Q: The target is an Rrf2 family transcriptional regulator, with the sequence: MLSKKTRYAIKALTKLAKEFQKGPILISDISKTERIPQKFLEAILLELKNAGILNSKKGKGGGYYLIKKPEEVDLANIIRLFDGAIALLPCVSIKYYERCDECVDEALCGFRDIIREVRDNTLKILKESTLQDIIQREDSLKA

The starting minibinder is: GDEEEERELFELIWDLVQRVPNGEYDRWDEENREWVAKYIQEFLDDDPGLSEEQKERFREILERLRRLR

In silico complex, binder last:
Amino acid sequence: MLSKKTRYAIKALTKLAKEFQKGPILISDISKTERIPQKFLEAILLELKNAGILNSKKGKGGGYYLIKKPEEVDLANIIRLFDGAIALLPCVSIKYYERCDECVDEALCGFRDIIREVRDNTLKILKESTLQDIIQREDSLKA
Amino acid sequence: GDEEEERELFELIWDLVQRVPNGEYDRWDEENREWVAKYIQEFLDDDPGLSEEQKERFREILERLRRLR
Repeated sequence: MLSKKTRYAIKALTKLAKEFQKGPILISDISKTERIPQKFLEAILLELKNAGILNSKKGKGGGYYLIKKPEEVDLANIIRLFDGAIALLPCVSIKYYERCDECVDEALCGFRDIIREVRDNTLKILKESTLQDIIQREDSLKA
Repeated sequence: GDEEEERELFELIWDLVQRVPNGEYDRWDEENREWVAKYIQEFLDDDPGLSEEQKERFREILERLRRLR
């Protein structure tokens, strides 16, 4: 389940992606437009800046802007940054693997094998979905 | 909601300051350092159940941030 901070991050990033290379956007404008509490947004934007996804400009005419192209920022990366592992069970986590206490033999656990397939497909979709894809889907839904 | 938002904000700030290698906060803009220092001070003042280890870590970070001004 996506945390509130991850949902806010995706909303803020989508706004910045729509304005890619059109100049910095003030944090107050992002907060108002996306209805994100500004204190949360400050922390989220600094985290994204530290991750090299965006930068800021001080002073009048300043604000935040993407430095990576919208098509280079995938949802899997964003979700991992704020929520960590993308897995349904500990025993199928690539990054945070834990043996399931109930499983006698993981290699022969049919349920685990199904859940692993679900995780792999979910991860594939998220890796293939970028901020640019979000914008395109929104444009199609408005049609 | 309010308690969940405060907990998530604490987690964001905690993760943010822990991920900076060698405590090199000079790479942040002054405004970012001031904002983070303000929140660290608020967490120390309000004591939302911080461990002694967390308090000591926050005090170290706060001192570093204020020295860079």

A: All structures and binding effects here are computed predictions, not measurements.

Q: What does the first step, L9E, E30R and Y39I in the binder, do?

A: Predicted affinity decreases. Binder L9 in the first helix and Y39 in the second both rested against target K39, while binder E30 only grazed target K58. Losing nonpolar surface beside the lysine's long stem may matter, but the variant cannot be placed reliably on the target, so its contacts are unknown.

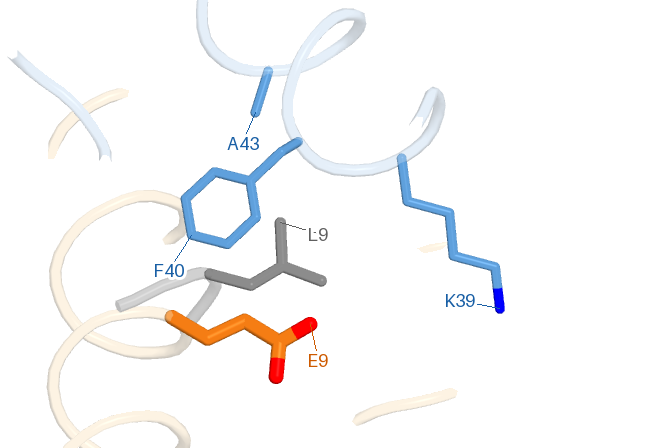
L9E overlaid on the earlier pose, with the old side chain gray, the new one orange, and target K39, F40 and A43 blue. Throughout, dashed lines are the polar contacts of just the one model drawn; the discussion ignores those that don't recur across predictions.

Q: Back on the starting design, what about I13V, L16F and E30F?

A: These are predicted to impair binding. Binder L16, in the first helix, lay against target L46 and E47, whereas I13 and E30 hardly reached the target. A rigid ring might crowd the leucine's site, though no dependable pose shows this.

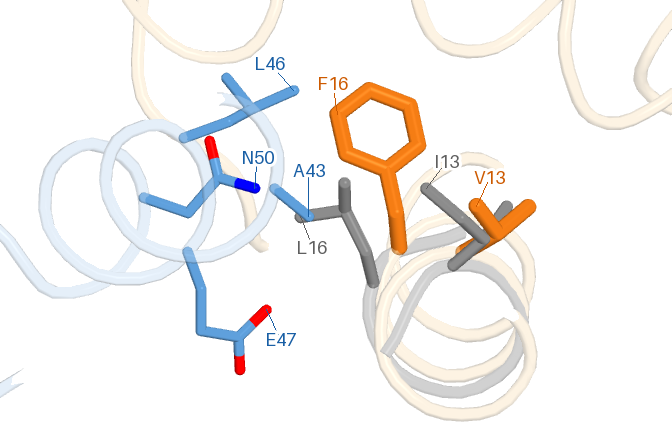
L16F and I13V overlaid on the earlier pose, near target A43, L46, E47 and N50.

Q: And D29Y with W35R?

A: The modelled interface deteriorates. The binder's loop residue D29 formed a salt bridge with target K49, and W35 in the second helix covered target E42, A43 and L46, hydrogen-bonding to the glutamate. The new pose is uncertain, but the mutations remove a complementary charge and put a charged group by a partly nonpolar patch.

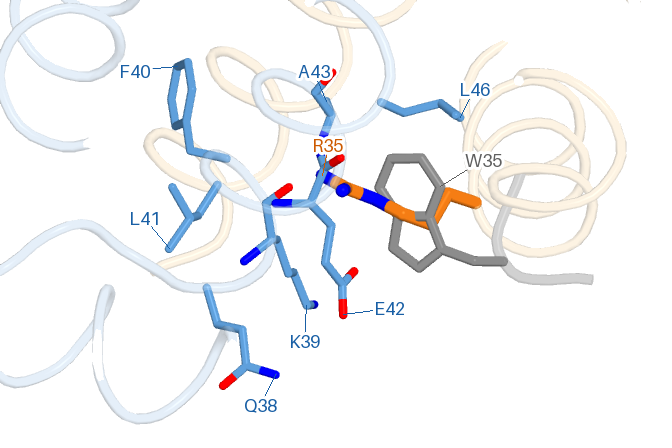
W35R overlaid on the earlier pose, near target E42, A43 and L46.

Q: How do D29S and E30N fare?

A: They are predicted to diminish binding. Both remove negative charge from the binder near target K49 and K58, and serine cannot keep the salt bridge to K49. Weaker attraction is a plausible cause, with no trustworthy pose to confirm it.

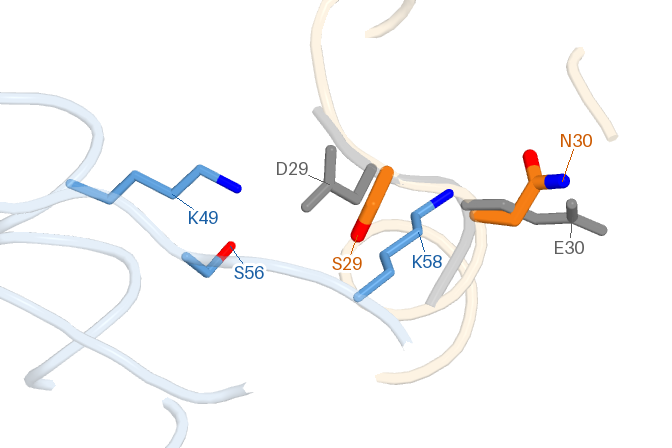
D29S and E30N overlaid on the earlier pose, near target K49, S56 and K58.

Q: What happens with L16I and N32D?

A: Predicted affinity increases, making this the best design so far. In the binder's second helix, D32 keeps the asparagine's contact with target L46 and turns its hydrogen bond with target K49 into a salt bridge. Binder I16 settles against target A43 in place of L46 and E47. The added charge pair is an appealing explanation, but either mutation could be responsible.

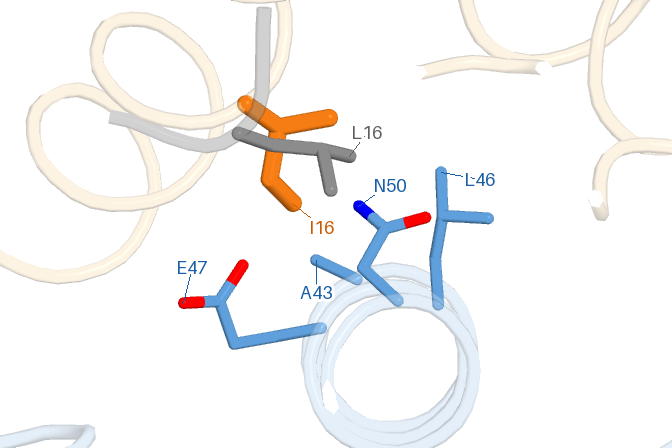
L16I beside target A43, L46, E47 and N50.

Q: Building on that, what do E5Q, L12I and R27W do?

A: They are predicted to be very damaging. In the binder's first helix, E5 paired with target K4, and L12 nestled among target F40, A43, I44, E47 and F82. Binder R27, in the loop, lay along target K49, N50 and G52. Lost charges or an ill-fitting branch at position 12 could each hurt, but the pose is too uncertain to say.

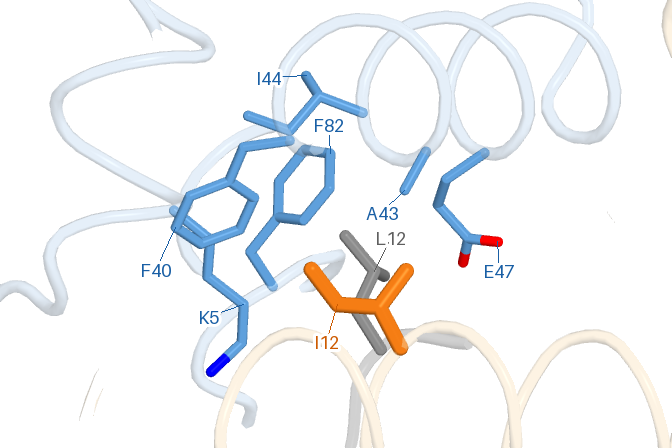
L12I overlaid on the earlier pose, among target F40, A43, I44 and F82.

Q: What about L9F, D15N and W35M?

A: The modelled interface improves greatly, and this becomes the best design so far. Binder F9 meets target K39 and F40 as leucine did, but with a broader, aromatic face. Binder M35 gives up the tryptophan's hydrogen bond and lies against target E42 and L46, where its flexibility may help it fit. Position 15 has no lasting target contact before or after. Elsewhere, binder E11 gains a salt bridge to target K5. No single mutation can take the credit.

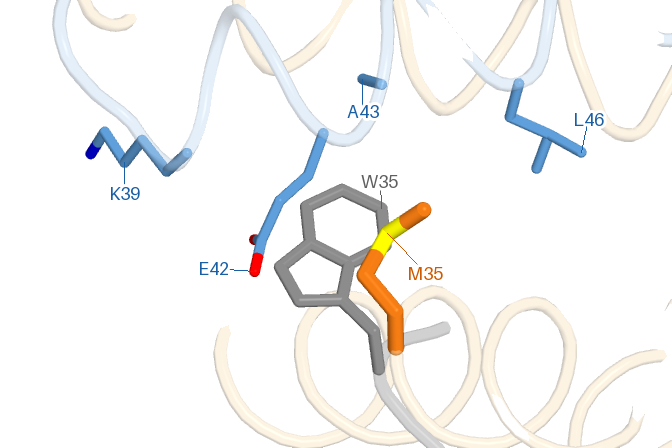
W35M beside target K39, E42, A43 and L46.

Q: From there, what is the effect of E5D, M35Q and Y39V?

A: They are predicted to be tolerated, with about the same result, and are not kept. Binder D5 gains a salt bridge to target K4 and a hydrogen bond to target Y8. Binder Q35 hydrogen-bonds to target E42 while still touching L46. The short valine, however, loses the tyrosine's contacts with target K39 and E42. Gains and losses may cancel.

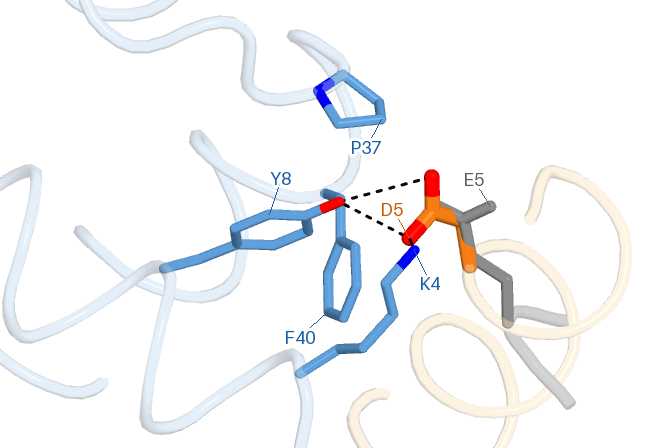
E5D beside target K4, Y8, P37 and F40.

Q: And F9Q, I13M and R19W?

A: Predicted affinity decreases sharply. Binder Q9 still touches target K39 and F40, adding a backbone hydrogen bond to F40, and binder M13 reaches target K39. In the first helix, binder W19 leans on target E47 and N50 but loses the arginine's salt bridge to E47 and its hydrogen bond to the target's L81 backbone. The new contacts seem poor compensation for that charge and the ring at position 9.

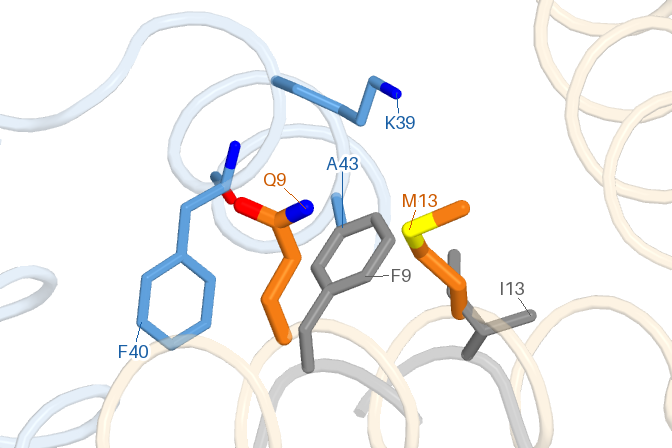
F9Q and I13M beside target K39, F40 and A43.

Q: How do F9W, L12Y and Y39M turn out?

A: They are predicted to impair binding severely. Binder W9 extends to target A43, and binder Y12 adds contact with target I44 and a hydrogen bond to the A43 backbone. Binder M39 touches target E42 and L46 but cannot keep the tyrosine's hydrogen bond. Meanwhile, binder E8 loses its hydrogen bonds to the backbone of target K4 and K5, suggesting that the larger rings displace the first helix.

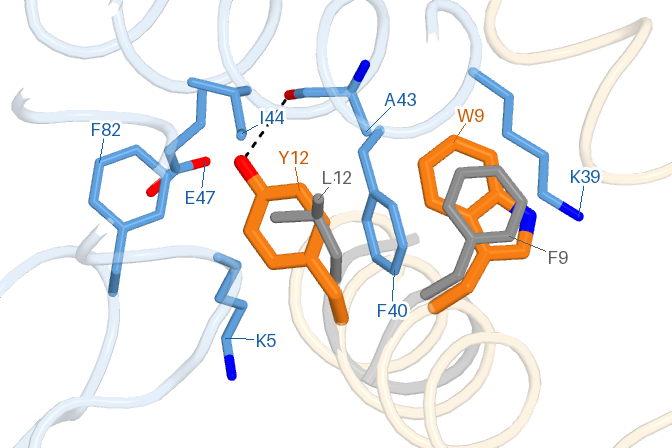
L12Y and F9W among target K39, F40, A43, I44 and F82.

Q: What do I13M and Y39R give?

A: This pair is predicted to boost binding and becomes the best design so far. Binder R39 still lies against target K39, and replaces the tyrosine's hydrogen bond to target E42 with a salt bridge. Arginine suits such a site, having a long stem and a positive tip. Binder M13, like isoleucine, only brushes target A43, so the arginine is the likelier contributor, though it is not tested alone.

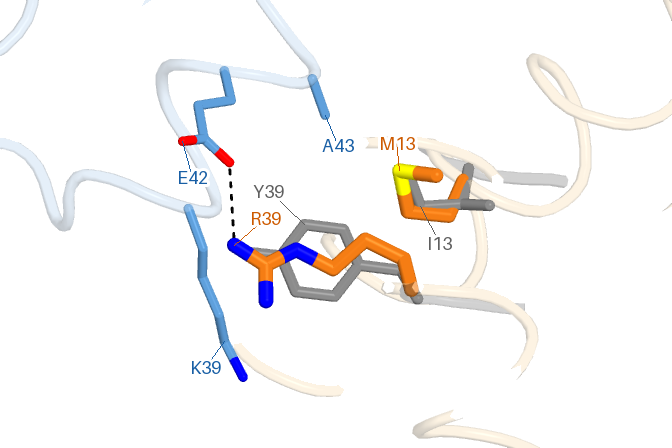
Y39R and I13M beside target K39, E42 and A43.

Q: With those in place, what about E5Q, F9I and E11Y?

A: The modelled interface deteriorates badly. Binder Q5 touches target P37 and F40 but loses the salt bridge to target K4 and the hydrogen bond to target Y8. Binder I9 keeps the ring's partners, target K39 and F40, while Y11 loses the glutamate's faint contact with target K5. Binder E8 also lets go of target S3 and K4. Removing two acids near these lysines probably loosens this end of the helix.

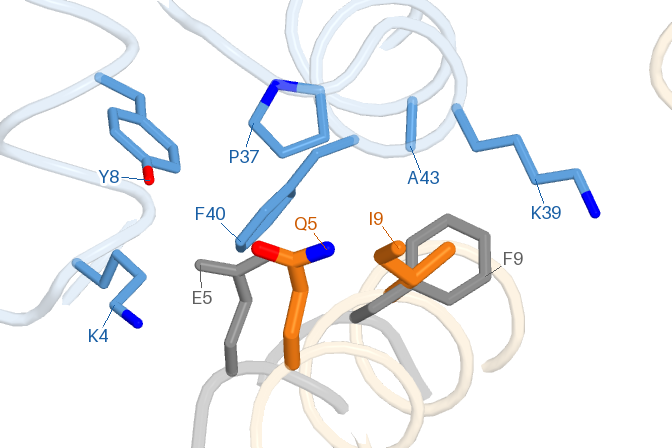
E5Q and F9I beside target K4, Y8, P37, K39 and F40.

Q: What is predicted for E6I and R19K?

A: A steep drop in predicted affinity. Binder E6, in the first helix, only skimmed target K39, and isoleucine makes no lasting contact. Binder K19 keeps the salt bridge to target E47 but no longer touches target N50. Arginine's broad tip may matter beyond its charge, although such small contact changes do not fully explain so large a loss.

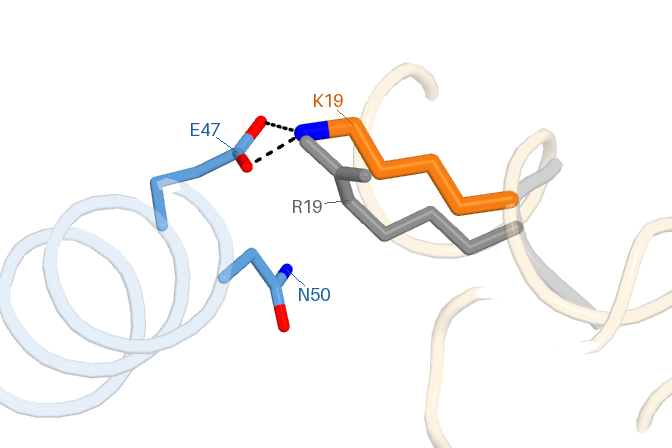
R19K beside target E47 and N50.

Q: How about F9W, I16L and R19Y?

A: They are predicted to diminish binding. Binder W9 adds a hydrogen bond to the backbone of target K39, and binder L16 touches target A43, L46 and E47 just as isoleucine did. Binder Y19 still reaches target N50 but offers E47 only a hydrogen bond. The lost salt bridge may contribute, as may the one that disappears between binder E8 and target K5.

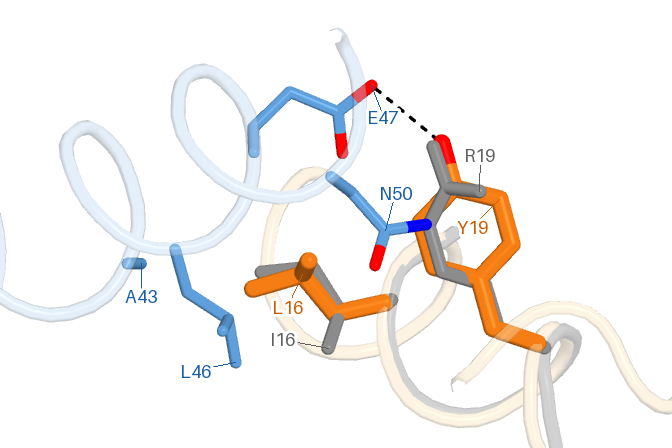
I16L and R19Y beside target A43, L46, E47 and N50.

Q: And E5D with E6K?

A: Predicted affinity decreases. The shorter binder D5 keeps the salt bridge to target K4 but loses hold of target F40 and Y8. Binder K6 has no stable contact and brings positive charge near target K39. Since E5D appeared earlier in a tolerated set, the charge reversal may be the greater problem.

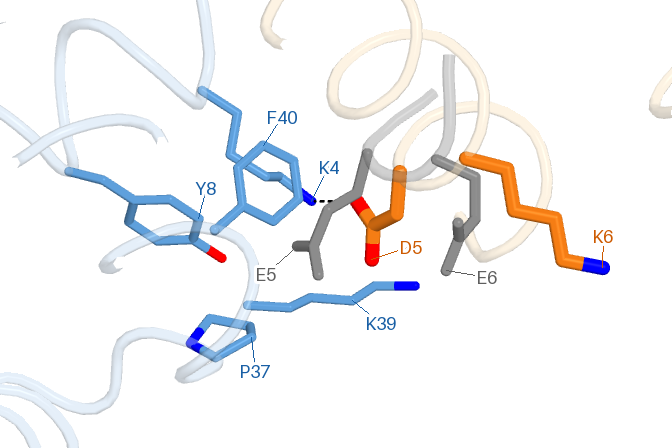
E5D and E6K near target K4, Y8, P37, K39 and F40.

Q: What comes of E6H and F9G?

A: The pair is predicted to impair binding. Binder H6 makes no persistent contact. Glycine removes the ring that covered target K39 and F40, leaving only a glancing touch on target F40 and A43. The lost packing and glycine's tendency to destabilize helices are both plausible causes.

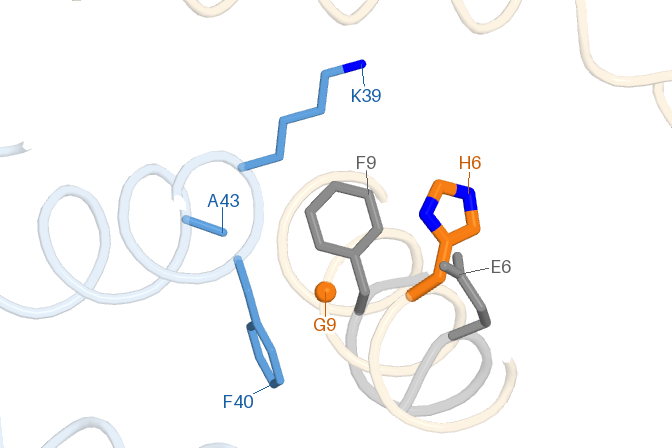
F9G and E6H near target K39, F40 and A43.

Q: Which design is best overall?

A: The one carrying L9F, I13M, D15N, L16I, N32D, W35M and Y39R. Its interface is confidently modelled, and it is predicted to bind much better than the start.

Its sequence is: GDEEEEREFFELMWNIVQRVPNGEYDRWDEEDREMVAKRIQEFLDDDPGLSEEQKERFREILERLRRLR

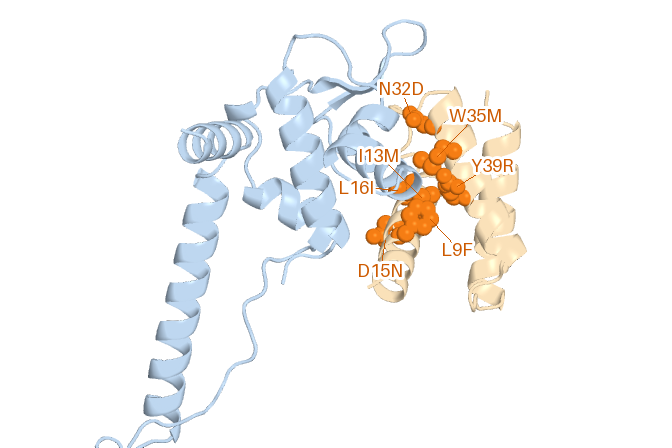
The final complex, with the target pale blue, the binder pale orange and the side chains that differ from the start as orange spheres.

Q: What does this target want from a binder?

A: The predictions favor a nonpolar center ringed by complementary charges, though every step combined mutations, so individual preferences are inferences.

In the center, they favor binder F9 against target K39 and F40, L12 among target F40, A43, I44 and F82, and I16 over target A43 and L46. Binder W28 and M35 also cover target L46, and glutamine appears tolerable at position 35.

Around this, they favor acids at binder positions 5 and 8 for target K4 and K5, and at 29 and 32 for target K49. Arginines at binder positions 19 and 39 pair with target E47 and E42, respectively.

The predictions argue against removing the binder's acids at 5, 6, 29 or 30, replacing L12 or R19, or exchanging F9 for a smaller, polar or bulkier residue. Extra contacts alone are no guide: variants with larger rings gain some and still have lower predicted affinity.